Design review of a nanobody against Drosophila whacked

Target, TBC1 domain family member whacked (wkd) from Drosophila melanogaster: MATAPRSLDTISLCSTVSSCPDRNGFYGGFQRTDKPKEPLSKAQIIAREKKWLYMIDNWSIYMSKNYKKIRDRCRKGIPKSVRPKAWFYLSGAYLLKKKNPNVYNELLEKPGNPTTIEEIKKDKHRQFPFHEMFLDEQKVGQIELFNVLKAYSIYNPKVGFCQAQAPIAAFLLMHLPAEDAFWVFVSVCDVYLQDYFIPGLEVIQNDAGILEGLLKKTCPPVYRHLQKHKVEPLLYMTDWFLCAMTRTLPWETLLRVWDCFLAEGIRVIFKVALVIIGASLSRHKVRKTCTGLCETLAVLRSPEEHIVEEEFIINNMMRLNLRVEDFQIEHTRQKARRAKQKAQQEAESSGSGNGHRRNMPTL

Starting nanobody: QVQLQESGGGLVQPGGSLRLSCAASGFTFSEYWMSWVRQAPGEGREWVSSISGSGGSTYYADSVKGRFTIARDNVKNTLYLLMDSLKSDDTAVYYCAKDTESEYFLGDFDYWGQGTQVTVSS

Modelled complex:
């Protein structure tokens, strides 16, 4: 019996929420949080936990001299008991907190931008709406979510608040105390997703182009199909990247992807996206039903359940034949493309002289 | 009830200009991303451009970048597409599409207008 693929929109259905949360704190069962894992023995789990705690106690040595060990252990999955502390170290948040011991509390005492505060209030209760932590506005989770987002908006006023940041902050608060979550959040927004949230959201456009180029390399038939039907990457990838998959993947898969993401950076998000796109459209039978924009977007937004399962995502992203150089090549190509587009726009504006210049607002 | 009505299409010569309008009602216009999508004869729909609820963010398909300008008037609840340097390849029915209540682009086109025809011919 096949389960229907999860839609990104199914998270908004909250009127039939069950009275008891599952073991990850979710009501209603709309996410697959209880899927049995391939069992590790109790001894294997304890051994992994000990290895992780030892690595954390010797973090600077491992980061400088044995990063491959950290990466490989992240790829295996971080044991649940140590994952919050591991993420705190992987992100570099431990250094940020150490260097800034009173900053979070100081930021909380400031009033913040009134418009930004209202935007945060509108969005905070939408995050993980079936999780016990976020169901009640008076619950600690909603208060902490507001505080982290407010503090960040004051901390980085160039960004302020972007709606896509709320699910990231909420996700971190499910694992970490508020101040620790704040510093991981700062690292994710300012380093891992650098400049993504600057108003105008122009930076994500470069990564859309990079994704398209990588798709051409990794799965040419899917690339050609998307080109034929003029399905631009921004139409399906923006939410995936701005939210770092927090609105896209089922819980257990999301945890594993973030174990890798915090170790290896944005390349993990690209690889996960390529797996979803490639697996969703790889079969010719499926592409034949995707004869237009809307049909193709529907498939990409509602991937079959097996495609977003933990084992499938992690194994297939590791099997992608993509090196750091392939990302660098695409980054360089997109930078050159933007420079060429800007030069062409300037030439057309200078040469036209007809009064239809784009810097003359018509509205 | 959401309603979108496009207007301003017509016949133009290559190199010409047009301004399309889309009158919106039945929802809080300023809270939603809005998009233009076009469909040429015998082809599927092609995304053209999108604009955020505030108007602060705009995106364009590569095929129209530098030639088309998307704009909105949140007082009049009207979406615009200013099309310059028109080519025969721009011949299509142009649709106004309502997107999501989000500050970032999702490309989730839940309501569409009936479309307005743009024809670029010599």
């Amino acid at each position: 019996m096949a389960t229907a693929p999860r839609s990104l929109d199914t998270i908004s259905l909250c009127s039939t929420v069950s009275s008891c949360p599952d073991r990850n704190g979710f009501y209603g069962g709309f996410q697959r949080t209880d899927k049995p894992k391939e069992p590790l023995s109790k001894a294997q789990i304890i051994a992994r936990e000990k290895k992780w705690l030892y690595m954390i106690d010797n973090w600077s040595i491992y980061m400088s001299k044995n990063y491959k060990k950290i990466r490989d252990r992240c790829r295996k999955g971080i044991p649940k008991s140590v994952r919050p502390k591991a993420w705190f170290y992987l992100s570099g948040a431990y250094l940020l907190k150490k260097k800034n011991p009173n900053v979070y509390n100081e930021l909380l005492e400031k009033p913040g931008n009134p418009t930004t505060i209202e935007e945060i209030k509108k969005d905070k209760h939408r995050q993980f709406p079936f999780h016990e932590m976020f169901l009640d506005e008076q619950k600690v989770g909603q208060i902490e979510l507001f505080n982290v987002l407010k503090a960040y908006s004051i901390y980085n006023p160039k960004v302020g608040f972007c709606q896509a940041q709320a699910p990231i902050a909420a996700f971190l608060l499910m694992h970490l105390p508020a101040e620790d979550a704040f510093w991981v959040f700062v690292s994710v927004c300012d380093v891992y997703l650098q400049d993504y949230f600057i108003p105008g959201l122009e930076v994500i456009q470069n990564d859309a182009g990079i994704l398209e180029g990588l798709l051409k390399k990794t799965c040419p038939p899917v690339y050609r199909h998307l080109q034929k039907h003029k399905v631009e990457p921004l139409l399906y990838m923006t939410d995936w990247f701005l939210c770092a998959m927090t609105r896209t993947l089922p819980w257990e898969t999301l945890l594993r992807v973030w174990d890798c993401f915090l170790a290896e950076g944005i390349r993990v998000i690209f690889k996960v996206a390529l797996v979803i796109i490639g697996a969703s459209l790889s079969r010719h039978k499926v592409r034949k039903t995707c004869t237009g924009l809307c049909e193709t977007l529907a498939v990409l937004r509602s991937p079959e359940e097996h495609i977003v399962e933990e084992e499938f995502i992690i194994n297939n992203m590791m099997r992608l034949n993509l090196r750091v150089e392939d990302f660098q090549i695409e980054h360089t190509r997109q930078k050159a493309r933007r420079a060429k587009q800007k030069a062409q726009q300037e030439a057309e504006s200078s040469g036209s002289g007809n009064g239809h210049r784009r810097n003359m607002p018509t509205l | 009830q959401v309603q979108l009505q496009e207007s301003g299409g017509g016949l133009v010569q290559p190199g010409g200009s047009l301004r399309l309008s889309c009158a919106a009602s039945g929802f809080t216009f300023s809270e939603y991303w809005m998009s233009w999508v076009r469909q040429a004869p015998g082809e599927g729909r092609e995304w053209v451009s999108s604009i955020s609820g505030s108007g602060g963010s705009t995106y364009y398909a590569d095929s129209v970048k530098g030639r088309f300008t998307i704009a909105r008037d949140n007082v009049k609840n009207t979406l615009y597409l200013l099309m310059d340097s028109l080519k025969s390849d721009d011949t299509a029915v142009y649709y106004c599409a309502k997107d999501t209540e989000s500050e970032y682009f999702l490309g989730d086109f839940d309501y569409w207008g009936q479309g307005t025809q743009v024809t670029v011919s010599s």

The site pairs a hydrophobic patch (target L201, I204, L234, L235) with polar and charged neighbours (target R126, Q163, D239, R247, R301). The binder's CDR3 spans both, CDR2 lies along target G200 to Q205, and the framework meets target K230 and E232. Numbering is sequential along each chain. Structures and binding changes alike are computed predictions, not laboratory measurements. Each design is made from the parent, the best design so far, and all mutations are in the binder.

Design 1. CDR3 takes E to Y at position 101, F to L at 105 and L to F at 106. In the parent, E101 forms a salt bridge with target R126, F105 rests on target L234 and L235, and L106 contacts target D239 and R301. The variant is predicted to be strongly detrimental. It has no reliable placement on the target, so contacts cannot single out a cause.

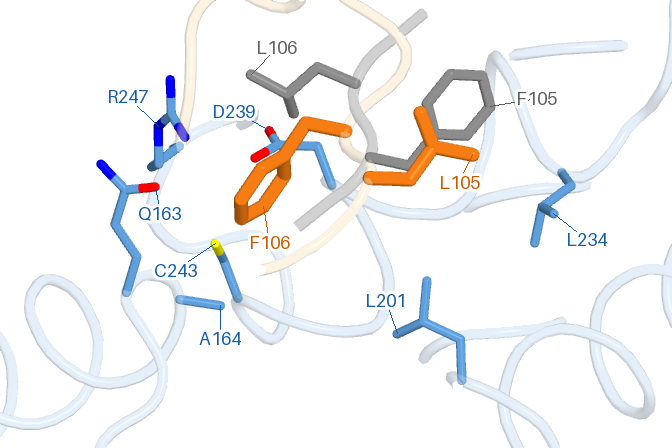
Mutations at positions 105 and 106 with target L234, D239 and R247, showing old side chains in gray, new ones in orange and target residues in blue. Only one of the repeated predictions is pictured each time, with dashes for its possible hydrogen bonds; the text follows the consensus of the predictions, so the two can differ.

Design 2. E to Y at position 101 comes with L to T at 106, replacing the partners of target R126 and D239. The pair is likely a large setback. No dependable pose emerges; losing a charge and a hydrophobic side chain together may contribute.

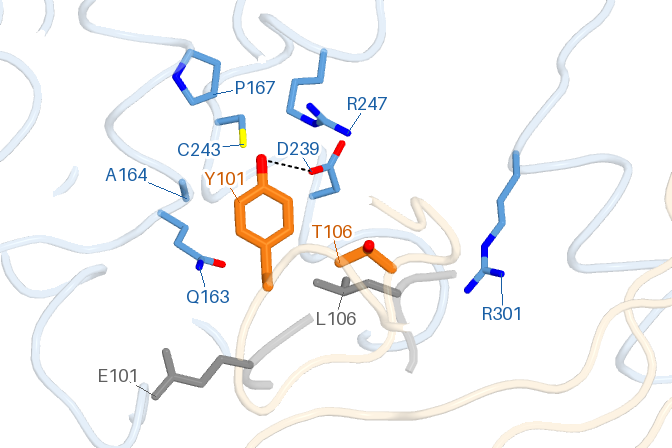
Mutations at positions 101 and 106 with target D239, R247 and R301, the old binder overlaid on the new pose.

Design 3. E to D at position 101 shortens the acid that pairs with target R126. Grafting it onto the parent improves the predicted grip, and it is carried forward. D101 pairs with target R247 instead, and binder S57 gains contact with target L201, while binder Y104 loses its hydrogen bond to target D239. The shorter acid may fit this arginine-lined region better.

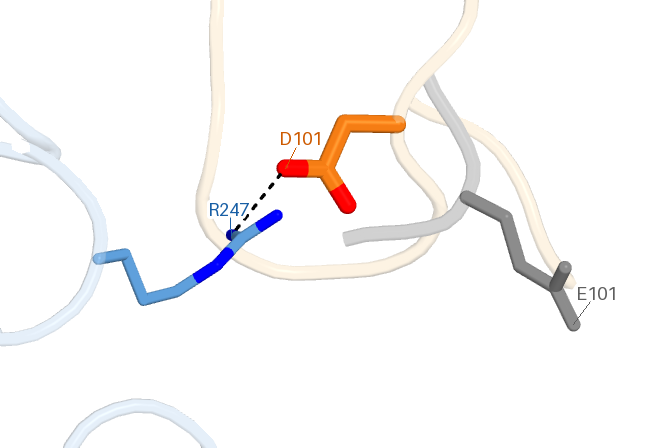
E to D at position 101 with target R247, the old binder overlaid on the new pose.

Design 4. The mutations are D to Y at position 101, F to Y at 105 and L to F at 106. D101 pairs with target R247, while F105 and L106 now only graze target D239 and L235, respectively. The computed verdict is strongly detrimental. The binding mode becomes uncertain, perhaps because the loop cannot accommodate the combined bulk.

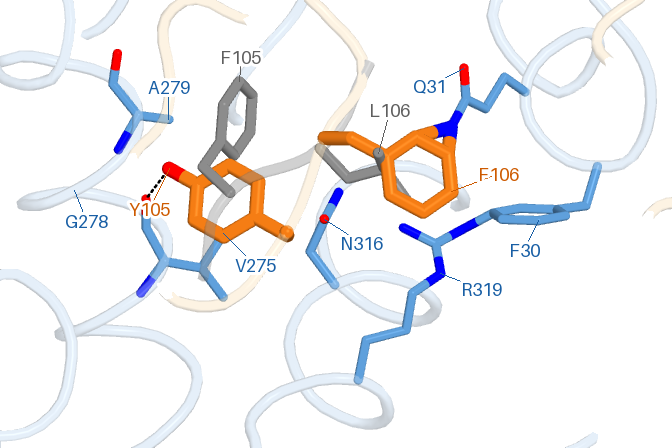
Mutations at positions 105 and 106 with target F30, V275 and R319, the old binder overlaid on the new pose.

Design 5. S to Y at position 57 and T to K at 58, both in CDR2, accompany D to Y at 101. S57 hydrogen bonds to the backbone of target G200, T58 brushes target Q205, and D101 pairs with target R247. The combination is likely a major setback. No convincing pose results; tyrosine may be too large for the serine's place.

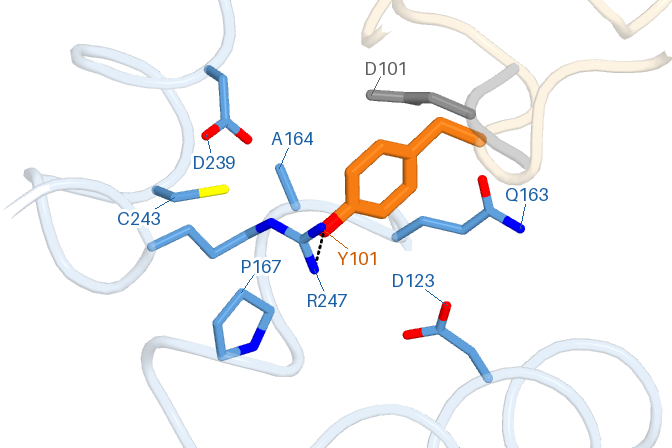
D to Y at position 101 with target D123, Q163 and R247, the old binder overlaid on the new pose.

Design 6. D to Y at position 101 and L to F at 106 replace the partner of target R247 and a light contact with target L235. Adding both to the parent greatly loosens its modelled grip. The placement is unreliable, and the two effects cannot be separated.

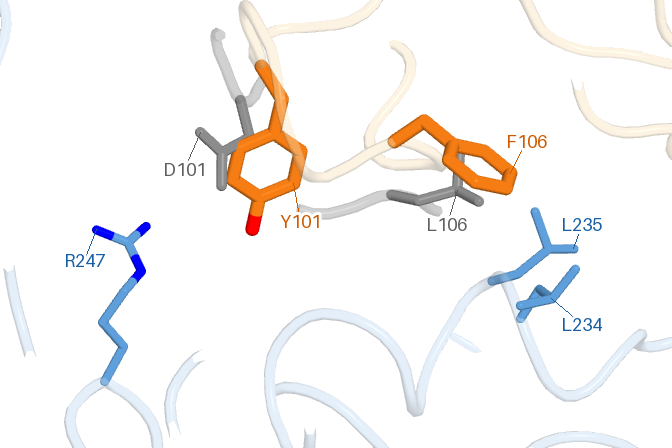
Mutations at positions 101 and 106 with target L234, L235 and R247.

Design 7. G to W at position 53, a CDR2 residue without stable target contact, joins D to Y at 101, the partner of target R247. This variant is computed to be highly detrimental. There is no trustworthy pose to interpret, though replacing glycine with tryptophan could distort CDR2.

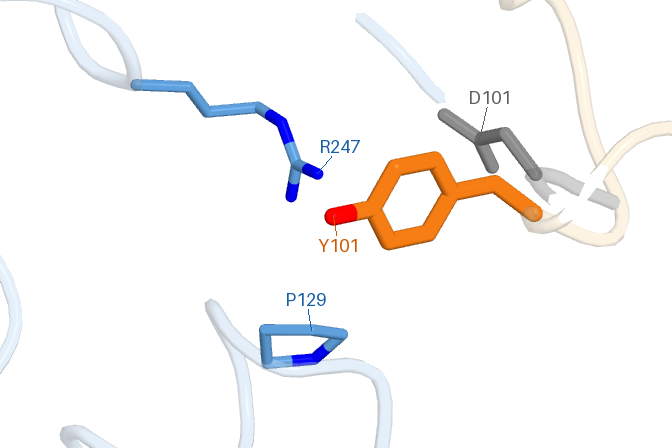
D to Y at position 101 with target P129 and R247.

Design 8. D to Y at position 101 is paired with L to Y at 106; the old residues bridge to target R247 and skim target L235. Together they are likely a severe setback, again without a settled pose. Position 106 may prefer leucine, but its replacements all come with Y101.

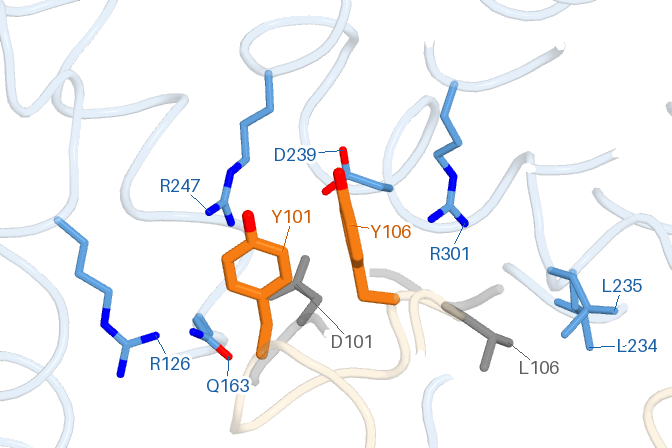
Mutations at positions 101 and 106 with target R126, L235 and R247.

Design 9. D to Y at position 101 comes with G to A at 107. D101 pairs with target R247, and the G107 backbone hydrogen bonds to target R301. Grafting these onto the parent improves its predicted grip, and both are kept. Y101 lies against target R126, while A107 retains the backbone bond and adds contact with target L235. The pose shifts, bringing binder V37, R45 and W47 onto target L293. Alanine may stiffen the loop and cover hydrophobic surface, though neither mutation is tested alone.

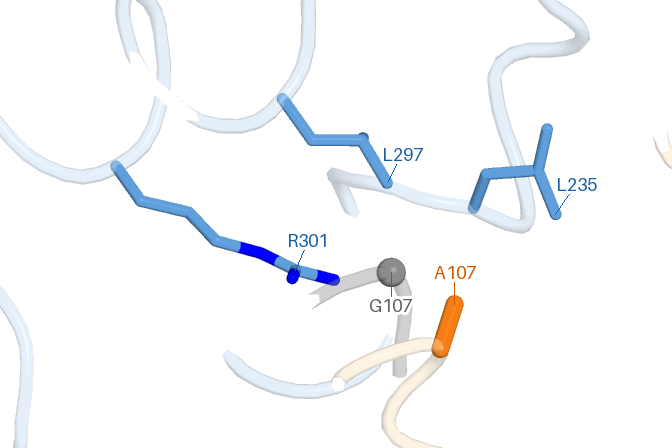
G to A at position 107 with target L235, L297 and R301.

Design 10. CDR1 takes S to E at position 30 and E to D at 31, alongside A to G at 107. S30 has no lasting contact, E31 grazes target K122, and A107 touches target L235 and R301. The prediction is strongly detrimental. No firm pose remains; the lost methyl group may matter, but so may the CDR1 changes.

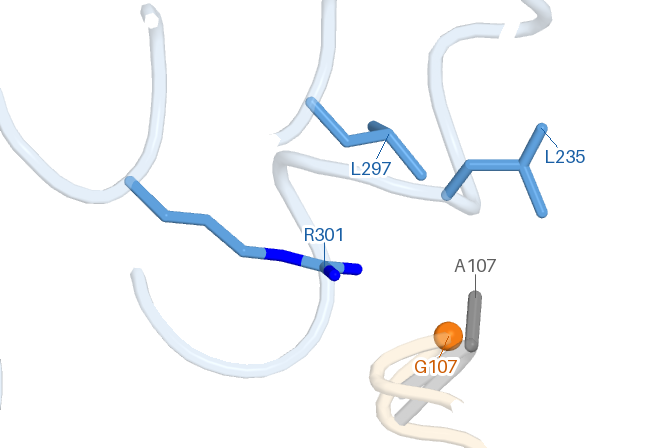
A to G at position 107 with target L235, L297 and R301.

Design 11. D to G at position 99, which has no consistent target contact, joins A to G at 107, which rests on target L235. The pair is likely a wash, and the parent stays. G107 makes backbone hydrogen bonds to target L235 and R301, and the shifted framework trades target L293 for G355 and T362. Y101 therefore does not strictly require alanine at 107, at least when G99 is present.

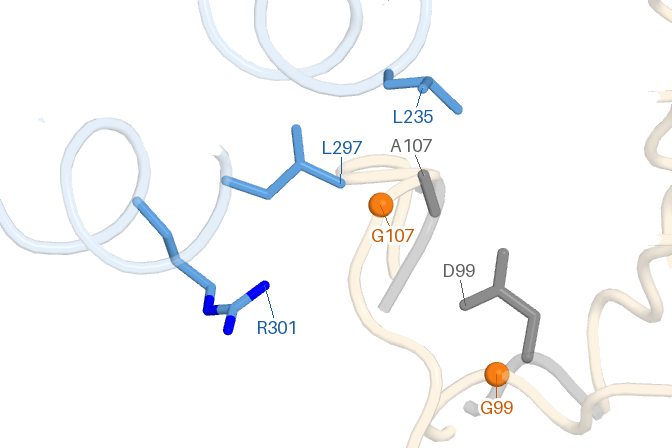
Mutations at positions 99 and 107 with target L235, L297 and R301.

Design 12. S to R at position 52 changes a CDR2 residue with no persistent target contact. Placing it on the parent sharply loosens the expected grip. With no reliable pose, contacts do not explain this, although a long, charged side chain might disrupt CDR2.

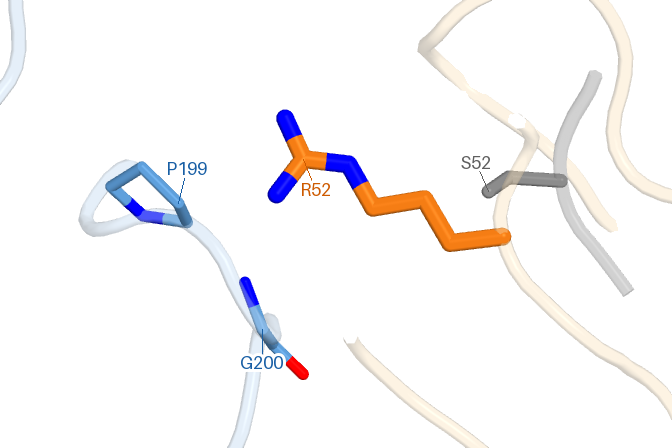
S to R at position 52 with target P199 and G200.

Design 13. The mutations are Y to F at position 59 in CDR2, D to K at 62 in the framework and F to R at 105. Y59 touches target Q205 and L234, D62 pairs with target R337 but sits near the like-charged E232, and F105 covers target L234 and L235. The variant is predicted to be slightly beneficial and becomes the parent. In a shifted pose, F59 adds target L201, I204 and T238, K62 pairs with target E212, and R105 pairs with target D239; the framework contacts with target L293 disappear. Better hydrophobic packing and charge matching are plausible reasons, but no single mutation can take the credit.

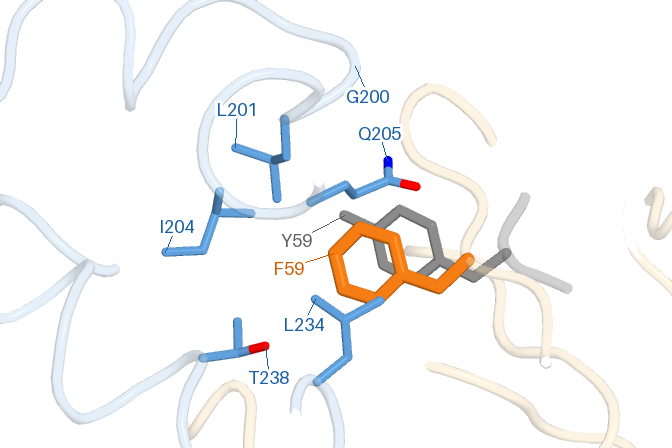
Y to F at position 59 with target L201, I204, Q205, L234 and T238.

Design 14. S to Q at position 57 lengthens a residue that hydrogen bonds to the backbone of target G200 and touches target L201. This is likely a setback. Q57 keeps only the leucine contact, the pose moves, and binder F59 loses target L234. A short side chain appears to suit this close approach to the target backbone.

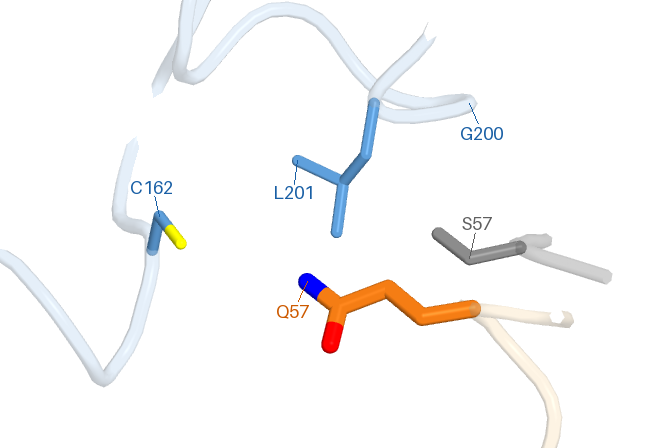
S to Q at position 57 with target C162, G200 and L201.

Design 15. A to I at position 107 enlarges a residue that now only brushes target L235, L297 and R301. Grafting it onto the parent slightly improves the predicted grip, and it is kept. I107 itself makes only light contacts, with target L235, L293 and R301. Binder F109 gains target L297 while binder Y104 loses target L201, so any benefit may be indirect.

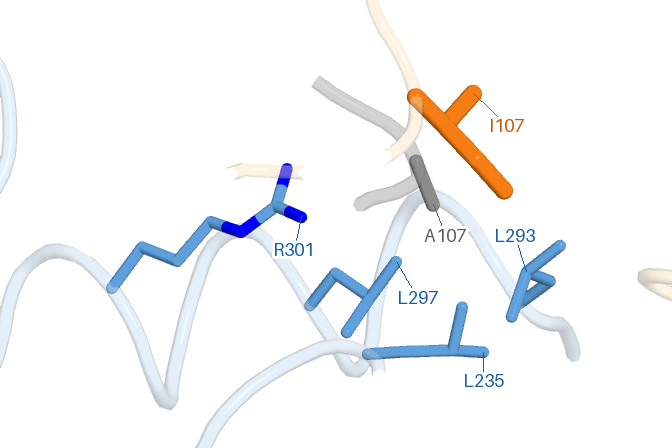
A to I at position 107 with target L235, L293, L297 and R301.

Design 15 is the best overall. It carries F59, K62, Y101, R105 and I107, has a confidently modelled interface, and is predicted to bind far better than the start.

Final sequence: QVQLQESGGGLVQPGGSLRLSCAASGFTFSEYWMSWVRQAPGEGREWVSSISGSGGSTFYAKSVKGRFTIARDNVKNTLYLLMDSLKSDDTAVYYCAKDTYSEYRLIDFDYWGQGTQVTVSS

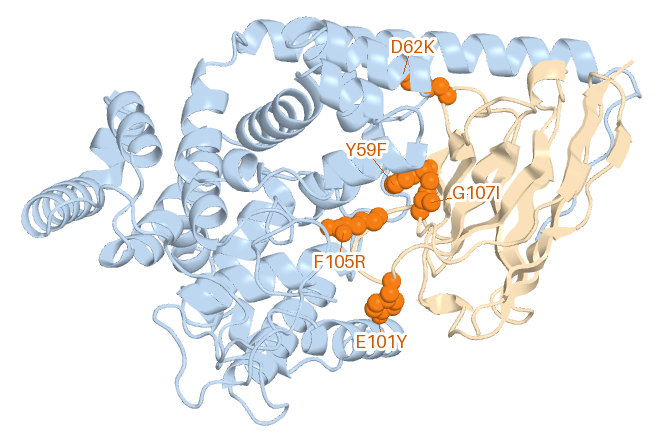
The final complex, with the target pale blue, the binder pale orange and side chains that differ from the start as orange spheres.

The predictions favor aromatic side chains at the core of the interface: binder F59 on the patch around target L201, I204 and L234, and binder Y104, never varied, against target Q163, A164, D239 and L242. At binder position 101, aspartate improves on glutamate, while tyrosine succeeds only in some combinations; in the final model it lies on target R126 and hydrogen bonds to target D123. Position 107 favors an aliphatic residue, with isoleucine slightly ahead of alanine.

Around this core, binder E31, E46, K62 and E103 pair with target K122, K230, E212 and R247, respectively. Binder R105 is less certain, since it ends up against the like-charged target R301 without its earlier salt bridge. The predictions also favor keeping the binder's serines at 52 and 57, avoiding arginine and glutamine there, respectively. Replacing binder L106 or putting tryptophan at 53 looks unfavorable too, though that evidence comes only from combined mutations.